# Changing a minibinder against a head-tail connector protein

The target is a head-tail connector protein from Erwiniaceae, or possibly one domain of it. The site is mostly helical, with a hydrophobic patch bordered by polar and charged side chains.

Target: MILKIAAIKQQLRLEEDDTNEDSLLEAIGMAAESRTATLLNRPIYASESERPDGDDVGMVATADLRLAMLMLVSHFYEHRSSVSDFEQTATPMAYEWIVRPYRFIPL

Starting binder, 72 residues: SDEEAYKLLKTFINALFVVLRDGMTPEAARRLLEEFVEQMKGRVSNPEEYRREAFAMLEKVMEEVEEERRRQ

Predicted starting complex, target first:
Amino acid sequence: MILKIAAIKQQLRLEEDDTNEDSLLEAIGMAAESRTATLLNRPIYASESERPDGDDVGMVATADLRLAMLMLVSHFYEHRSSVSDFEQTATPMAYEWIVRPYRFIPL
Amino acid sequence: SDEEAYKLLKTFINALFVVLRDGMTPEAARRLLEEFVEQMKGRVSNPEEYRREAFAMLEKVMEEVEEERRRQ
């Protein structure tokens, strides 16, 4: 995962030692990372060491991409009980603005 | 609404706090916040006040990050 659970808890203003929702927070983090990779049409890695040799299309997550993913984490967490599927949840405005320049467009 | 816009601002500032702790420069953080505030101008009743509050919140966050680094 690119987003560590400690960073997710910090984003959501949750106590570090409160583990009651860890499984939910991990699922939300993975959902945010997966949606971002899908929107960019490219793999995203936590570090250069995790990027496979020959994957010229993939990228290491930049600080602003991590910020965008954290925005999406907040959005998913806020709507966790009132929306049936995280994948159907509308993206926040700041998220789209930040991620769009990183989109891989073939040709 | 203004309520939604200030809620989104708080969320954005929280995310800036995380990435500043991870090494984002203050200059990059200010640039991102400036762009965010610009995108929000048409969605708030008082854009100038929104901008002032946004940068005040960021300065407090950056002071906290600097203090944390000095203690470590």

The binder's first helix lies across target Leu67, Leu70 and Met71 and reaches Gln10 and Gln11, while its second helix meets target Met93, Ala94 and Trp97. All structures and shifts in binding here come from computation, not experiment. Each design changes the binder and is compared with the reference, the best design so far.

## Ala15→Thr + Leu32→Arg

Ala15 sits against target Leu67 and Leu70, with a backbone-mediated hydrogen bond to Gln11. Leu32, on the second helix, rests on target Trp97. The pair is predicted to diminish binding sharply, and no reliable complex emerges. Threonine may crowd a tight spot, or arginine may bring charge into a greasy one.

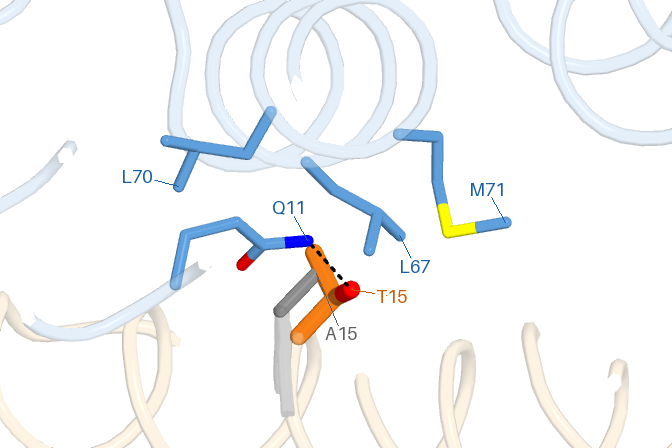
Ala15→Thr beside target Gln11, Leu67, Leu70 and Met71, with the old side chain gray, the new one orange and target residues blue. Each close-up shows one of several predicted models, with close polar atoms joined by dashes; some don't hold up in repeat predictions, and the text doesn't count them.

## Asn14→Asp + Val19→Ala

Asn14 only grazes target Gln11 and Arg13, while Val19 contacts target Arg66 and Leu67. These changes are predicted to diminish binding greatly. Asp14 forms a salt bridge with target Arg13, but Ala19 hardly reaches Leu67, and binder Ala15 loses target Leu70. The lost packing probably outweighs the new charge pair.

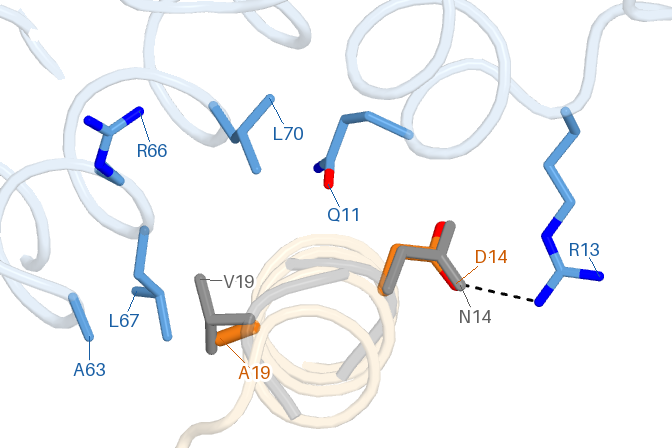
Val19→Ala and Asn14→Asp with target Gln11, Arg13, Arg66, Leu67 and Leu70.

## Glu35→Leu + Phe36→Tyr

On the second helix, Glu35 leans on target Trp97 and Phe36 on target Ala94. This design is predicted to diminish binding. Leu35 keeps its contact and Tyr36 reaches both target residues, but binder Phe12 loses Trp97. Tyrosine may be competing with Phe12 for space.

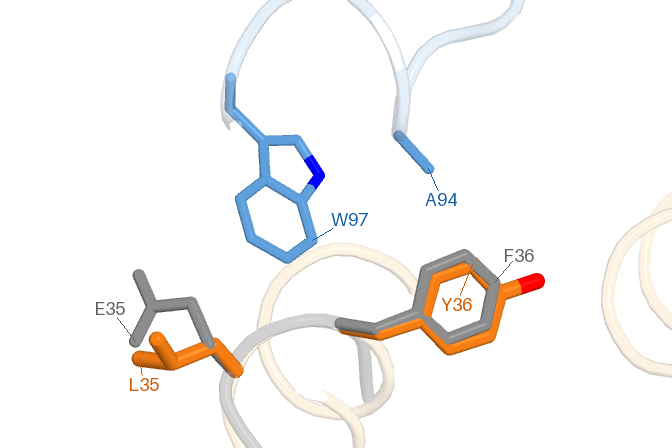
Phe36→Tyr and Glu35→Leu near target Ala94 and Trp97.

## Leu8→Gln + Thr11→Ala

Both first-helix residues touch target Met71, and Thr11 also has a backbone-mediated hydrogen bond to target Gln11. Together the changes are predicted to boost binding, so this becomes the reference.

Gln8 only brushes the target, whereas Ala11 keeps both of threonine's interactions. Binder Asn14 now rests on target Gln11, and Phe17 on target Gln10. Alanine favors helices and takes little room, so the helix may settle closer, though neither change is tested alone.

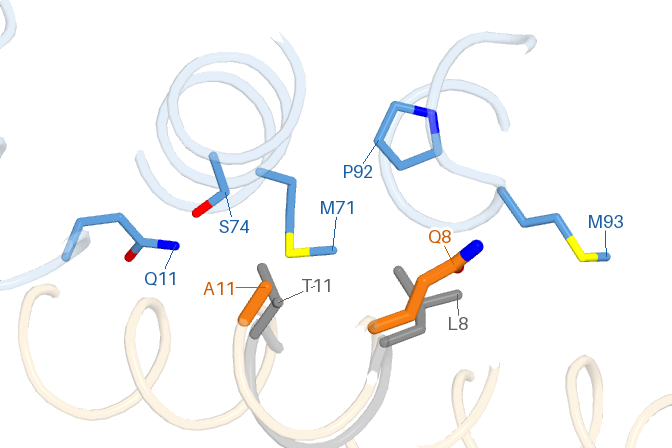
Thr11→Ala and Leu8→Gln with target Gln11, Met71 and Met93.

## Phe12→Gly + Asn14→Asp + Val18→Phe + Met24→Leu

Phe12 nestles among target Leu67, Met71 and Ala94, and Asn14 hydrogen-bonds to target Gln11 and Arg13. Val18 touches target Gln10 and Leu70, and loop residue Met24 touches target Ala63. The set is predicted to diminish binding severely, with no dependable pose. Glycine removes a central ring and weakens the helix, while Phe18 may be too bulky.

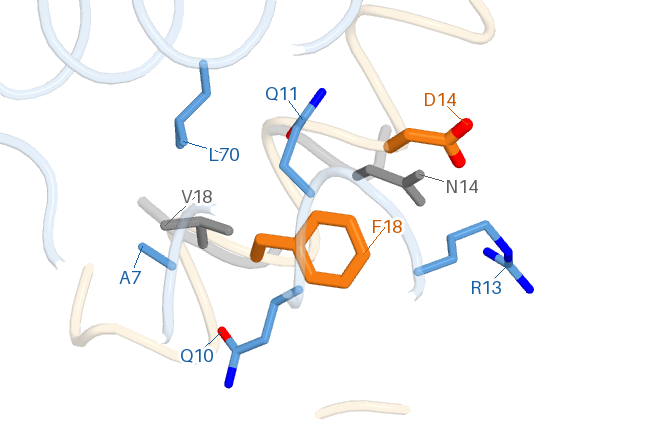
Val18→Phe and Asn14→Asp near target Gln10, Gln11, Arg13 and Leu70.

## Gln8→Val + Phe17→Trp + Met24→Phe + Leu32→Ala

Gln8 skims target Met71 and Met93. Phe17, Met24 and Leu32 contact target Gln10, Ala63 and Trp97, respectively. The combination is predicted to diminish binding by a wide margin.

Val8 gains packing on target Met93, Trp17 adds target Arg13, and Phe24 stays on Ala63. However, Ala32 and Glu35 both lose target Trp97. Shrinking Leu32 may undermine the second helix's fit, whatever is gained elsewhere.

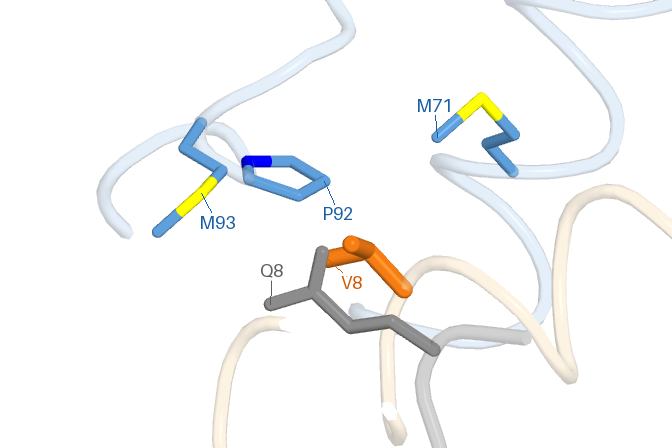
Gln8→Val beside target Met71, Pro92 and Met93.

## Ala11→Gly + Leu16→Arg + Val19→Leu + Phe36→Gln

Ala11 contacts target Gln11 and Met71, Leu16 and Val19 share target Leu67, and Phe36 meets target Ala94. Val19 also touches target Arg66. These changes are predicted to diminish binding heavily, and the binder finds no convincing placement. Arginine beside hydrophobic Leu67 and a helix-loosening glycine are both plausible causes.

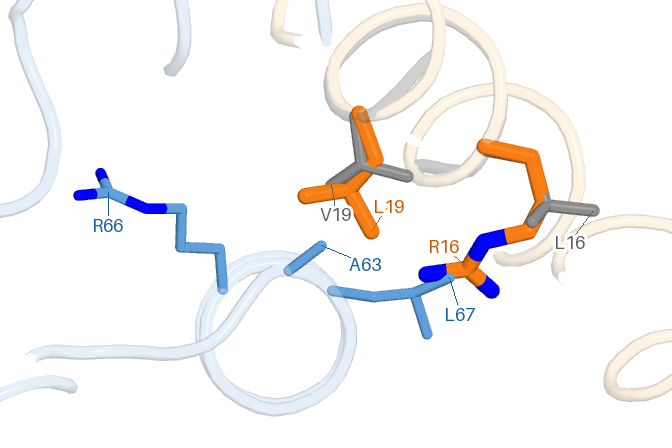
Val19→Leu and Leu16→Arg, overlaid on the reference pose, with target Ala63, Arg66 and Leu67.

## Lys7→Asn + Phe17→Ser + Val18→Trp + Glu35→Leu

Lys7 forms a salt bridge with target Glu78. Phe17 and Val18 touch target Gln10, Val18 also meets Leu70, and Glu35 lies on target Trp97. This design is predicted to diminish binding steeply and yields no trustworthy complex. Asparagine cannot supply the charge pair, and tryptophan may overfill valine's space.

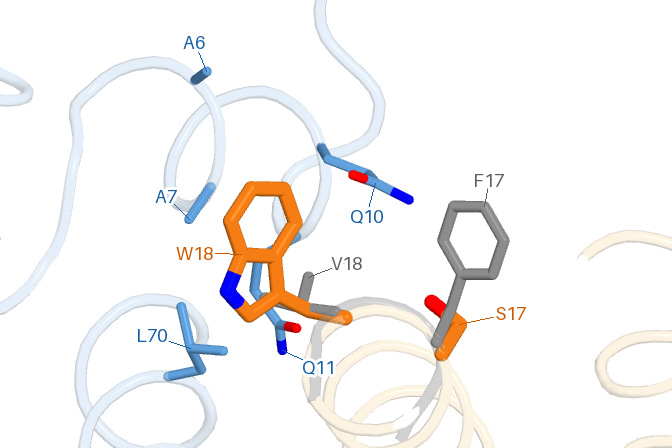
Val18→Trp and Phe17→Ser near target Ala7, Gln10, Gln11 and Leu70.

## Phe12→Trp + Ala15→Ser

These residues, a helical turn apart, flank target Leu67, with Phe12 also on target Met71 and Ala94, and Ala15 on Leu70. Though chemically modest, the pair is predicted to diminish binding drastically. The pose is uncertain, but a larger ring may not fit, and serine's hydroxyl may be buried without a partner.

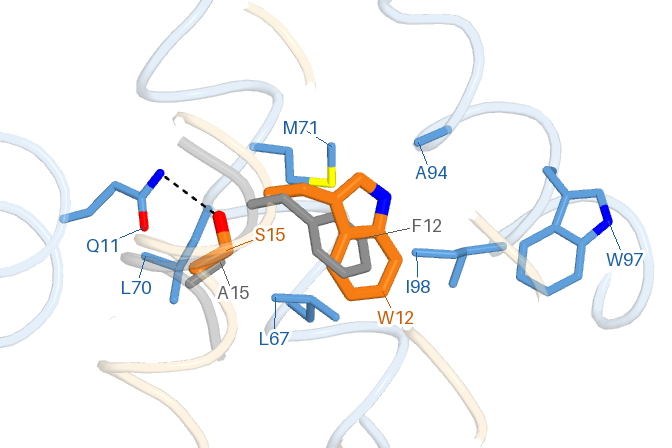
Phe12→Trp and Ala15→Ser among target Leu67, Leu70, Met71, Ala94 and Trp97.

## Ala11→Leu + Phe12→His + Ala15→Ser + Met24→Leu

Ala11, Phe12 and Ala15 together cover target Leu67, Leu70 and Met71, while Met24 touches target Ala63. The changes are predicted to diminish binding greatly, again without a credible pose. Histidine and serine make a hydrophobic face more polar, and leucine at 11 could push the helix away.

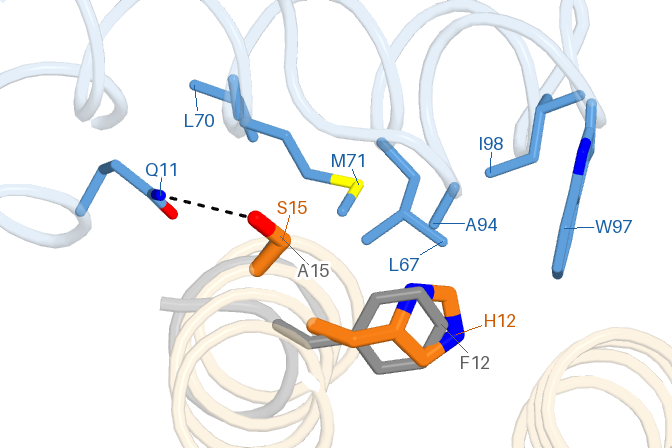
Phe12→His and Ala15→Ser with target Gln11, Leu67, Leu70 and Met71.

## Asn14→Asp + Leu16→Ala + Phe17→Lys + Gln39→Ala

Asn14 hydrogen-bonds to target Gln11 and Arg13. Leu16, Phe17 and Gln39 lie against target Leu67, Gln10 and Trp97, respectively. This set is predicted to boost binding and becomes the reference, retaining Gln8 and Ala11.

Asp14 makes a salt bridge with target Arg13, and Ala39 keeps Trp97. Ala16 scarcely touches Leu67 and Lys17 has no lasting target contact, but binder Val19 gains target Ala63 and Met24 gains Leu67. The charge pair may help now that Val19 is intact, although no single change can take the credit.

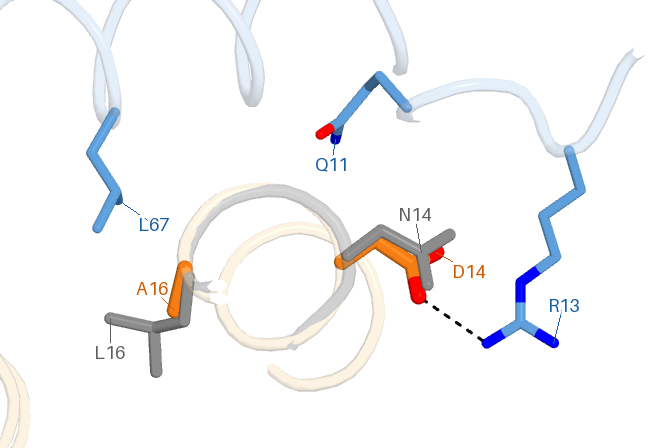
Asn14→Asp and Leu16→Ala with target Gln11, Arg13 and Leu67.

## Phe12→Ala + Ala15→Leu + Arg21→Gln + Arg43→Phe

Phe12 now contacts target Leu67, Met71 and Ile98, and Ala15 remains on Leu67 and Leu70. Arg21 hydrogen-bonds to target Gln10, and Arg43 rests on target Met93. The design is predicted to diminish binding sharply, leaving its placement unresolved. Moving bulk from 12 to 15 probably opens a hole in one place and crowds the other.

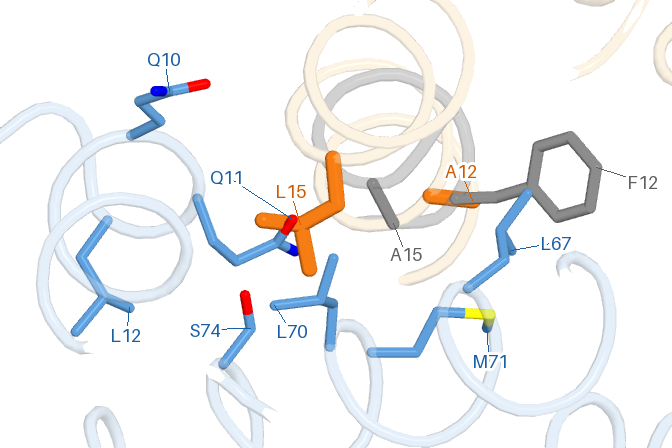
Ala15→Leu and Phe12→Ala, superimposed on the reference pose, near target Gln11, Leu67, Leu70 and Met71.

## Phe12→Asn + Asp14→Trp + Ala15→Tyr + Ala16→Val

Phe12 and Ala15 cover the patch around target Leu67, which Ala16 just grazes, and Asp14 pairs with target Arg13. Replacing them is predicted to diminish binding severely. No reliable pose results, plausibly because the salt bridge goes, asparagine replaces a hydrophobic ring, and tyrosine needs far more room than alanine.

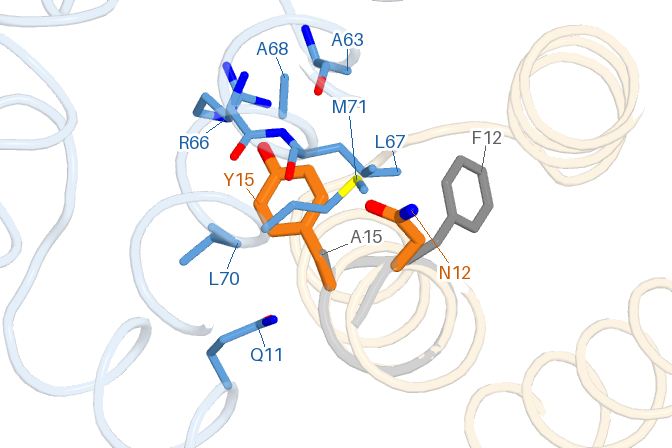
Ala15→Tyr and Phe12→Asn, placed on the reference pose, with target Gln11, Leu67, Leu70 and Met71.

## Lys10→Arg + Phe36→Ala

Lys10 sits near the like-charged target Arg13, and Phe36 touches target Met71 and Ala94. The pair is predicted to leave binding about the same, so the reference stands. Arg10 keeps the like-charge pairing and Ala36 hardly reaches Ala94, while binder Met40 picks up target Met93. The ring at 36 seems dispensable here, perhaps because neighbors compensate.

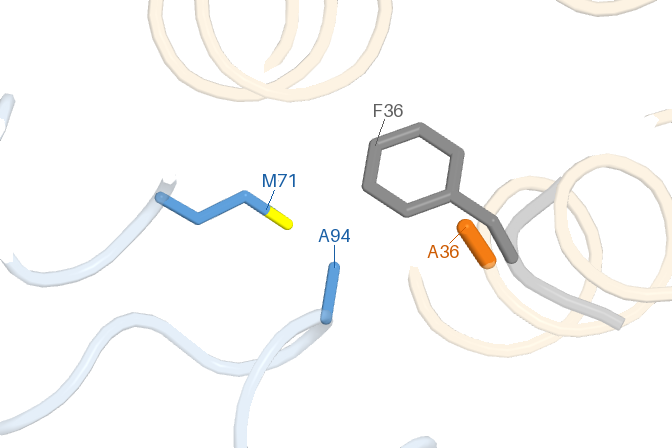
Phe36→Ala beside target Met71 and Ala94.

## Lys7→Ser + Ala15→Val + Leu32→Val + Ala39→Ser

Lys7 pairs with target Glu78, and Ala15 faces target Leu67 and Leu70. Leu32 now contacts target Asp64, Leu67 and Ile98, and Ala39 meets target Trp97. These changes are predicted to diminish binding heavily, with no dependable complex. Even valine may be too big at 15, though the lost salt bridge and shorter side chain at 32 could also matter.

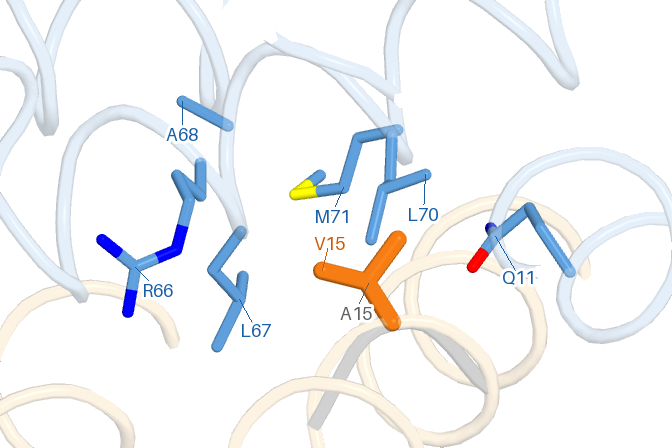
Ala15→Val, overlaid on the reference pose, among target Gln11, Leu67, Leu70 and Met71.

## Phe12→Val + Arg21→Leu + Ala39→Arg + Met40→Arg

Phe12 lies among target Leu67, Met71 and Ile98, and Arg21 hydrogen-bonds to target Gln10. Ala39 and Met40 touch target Trp97 and Ala94. The set is predicted to diminish binding greatly, and the pose is unreliable. Valine likely underfills the ring's space, leucine cannot make the side-chain hydrogen bond, and the arginines add charge beside nonpolar surface.

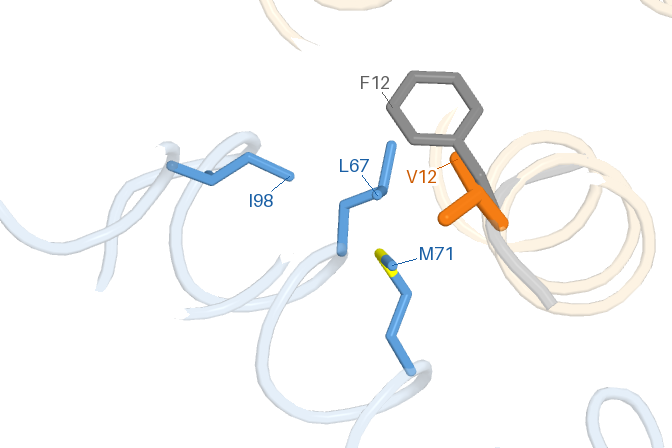
Phe12→Val, set on the reference pose, with target Leu67, Met71 and Ile98.

## The best design and what the target wants

The best design carries Leu8→Gln + Thr11→Ala + Asn14→Asp + Leu16→Ala + Phe17→Lys + Gln39→Ala. It is predicted to bind better than the start, with a confidently modelled interface.

Sequence: SDEEAYKQLKAFIDAAKVVLRDGMTPEAARRLLEEFVEAMKGRVSNPEEYRREAFAMLEKVMEEVEEERRRQ

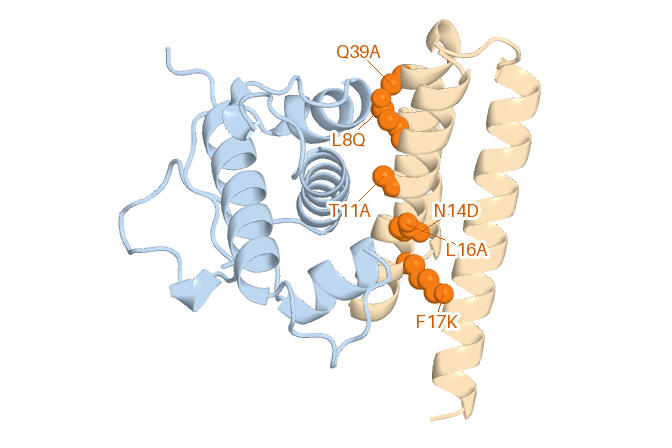
The whole complex, with the target pale blue, the binder pale orange and side chains that differ from the start as orange spheres.

The predictions favor a close-fitting first helix over target Leu67, Leu70 and Met71, with phenylalanine at binder position 12, alanines at 11 and 15, and valines at 18 and 19. On the second helix they favor Leu32, and accept small side chains at 36 and 39. Around the rim, they favor binder Lys7 opposite target Glu78, Asp14 opposite target Arg13, and Arg21 hydrogen-bonding to target Gln10.

They disfavor replacing binder Phe12 or Ala15, putting large rings at 18, trimming Val19 or Leu32, and adding glycine or charge to the hydrophobic face. Because every design combines changes, these preferences are inferences, best supported at positions 12 and 15.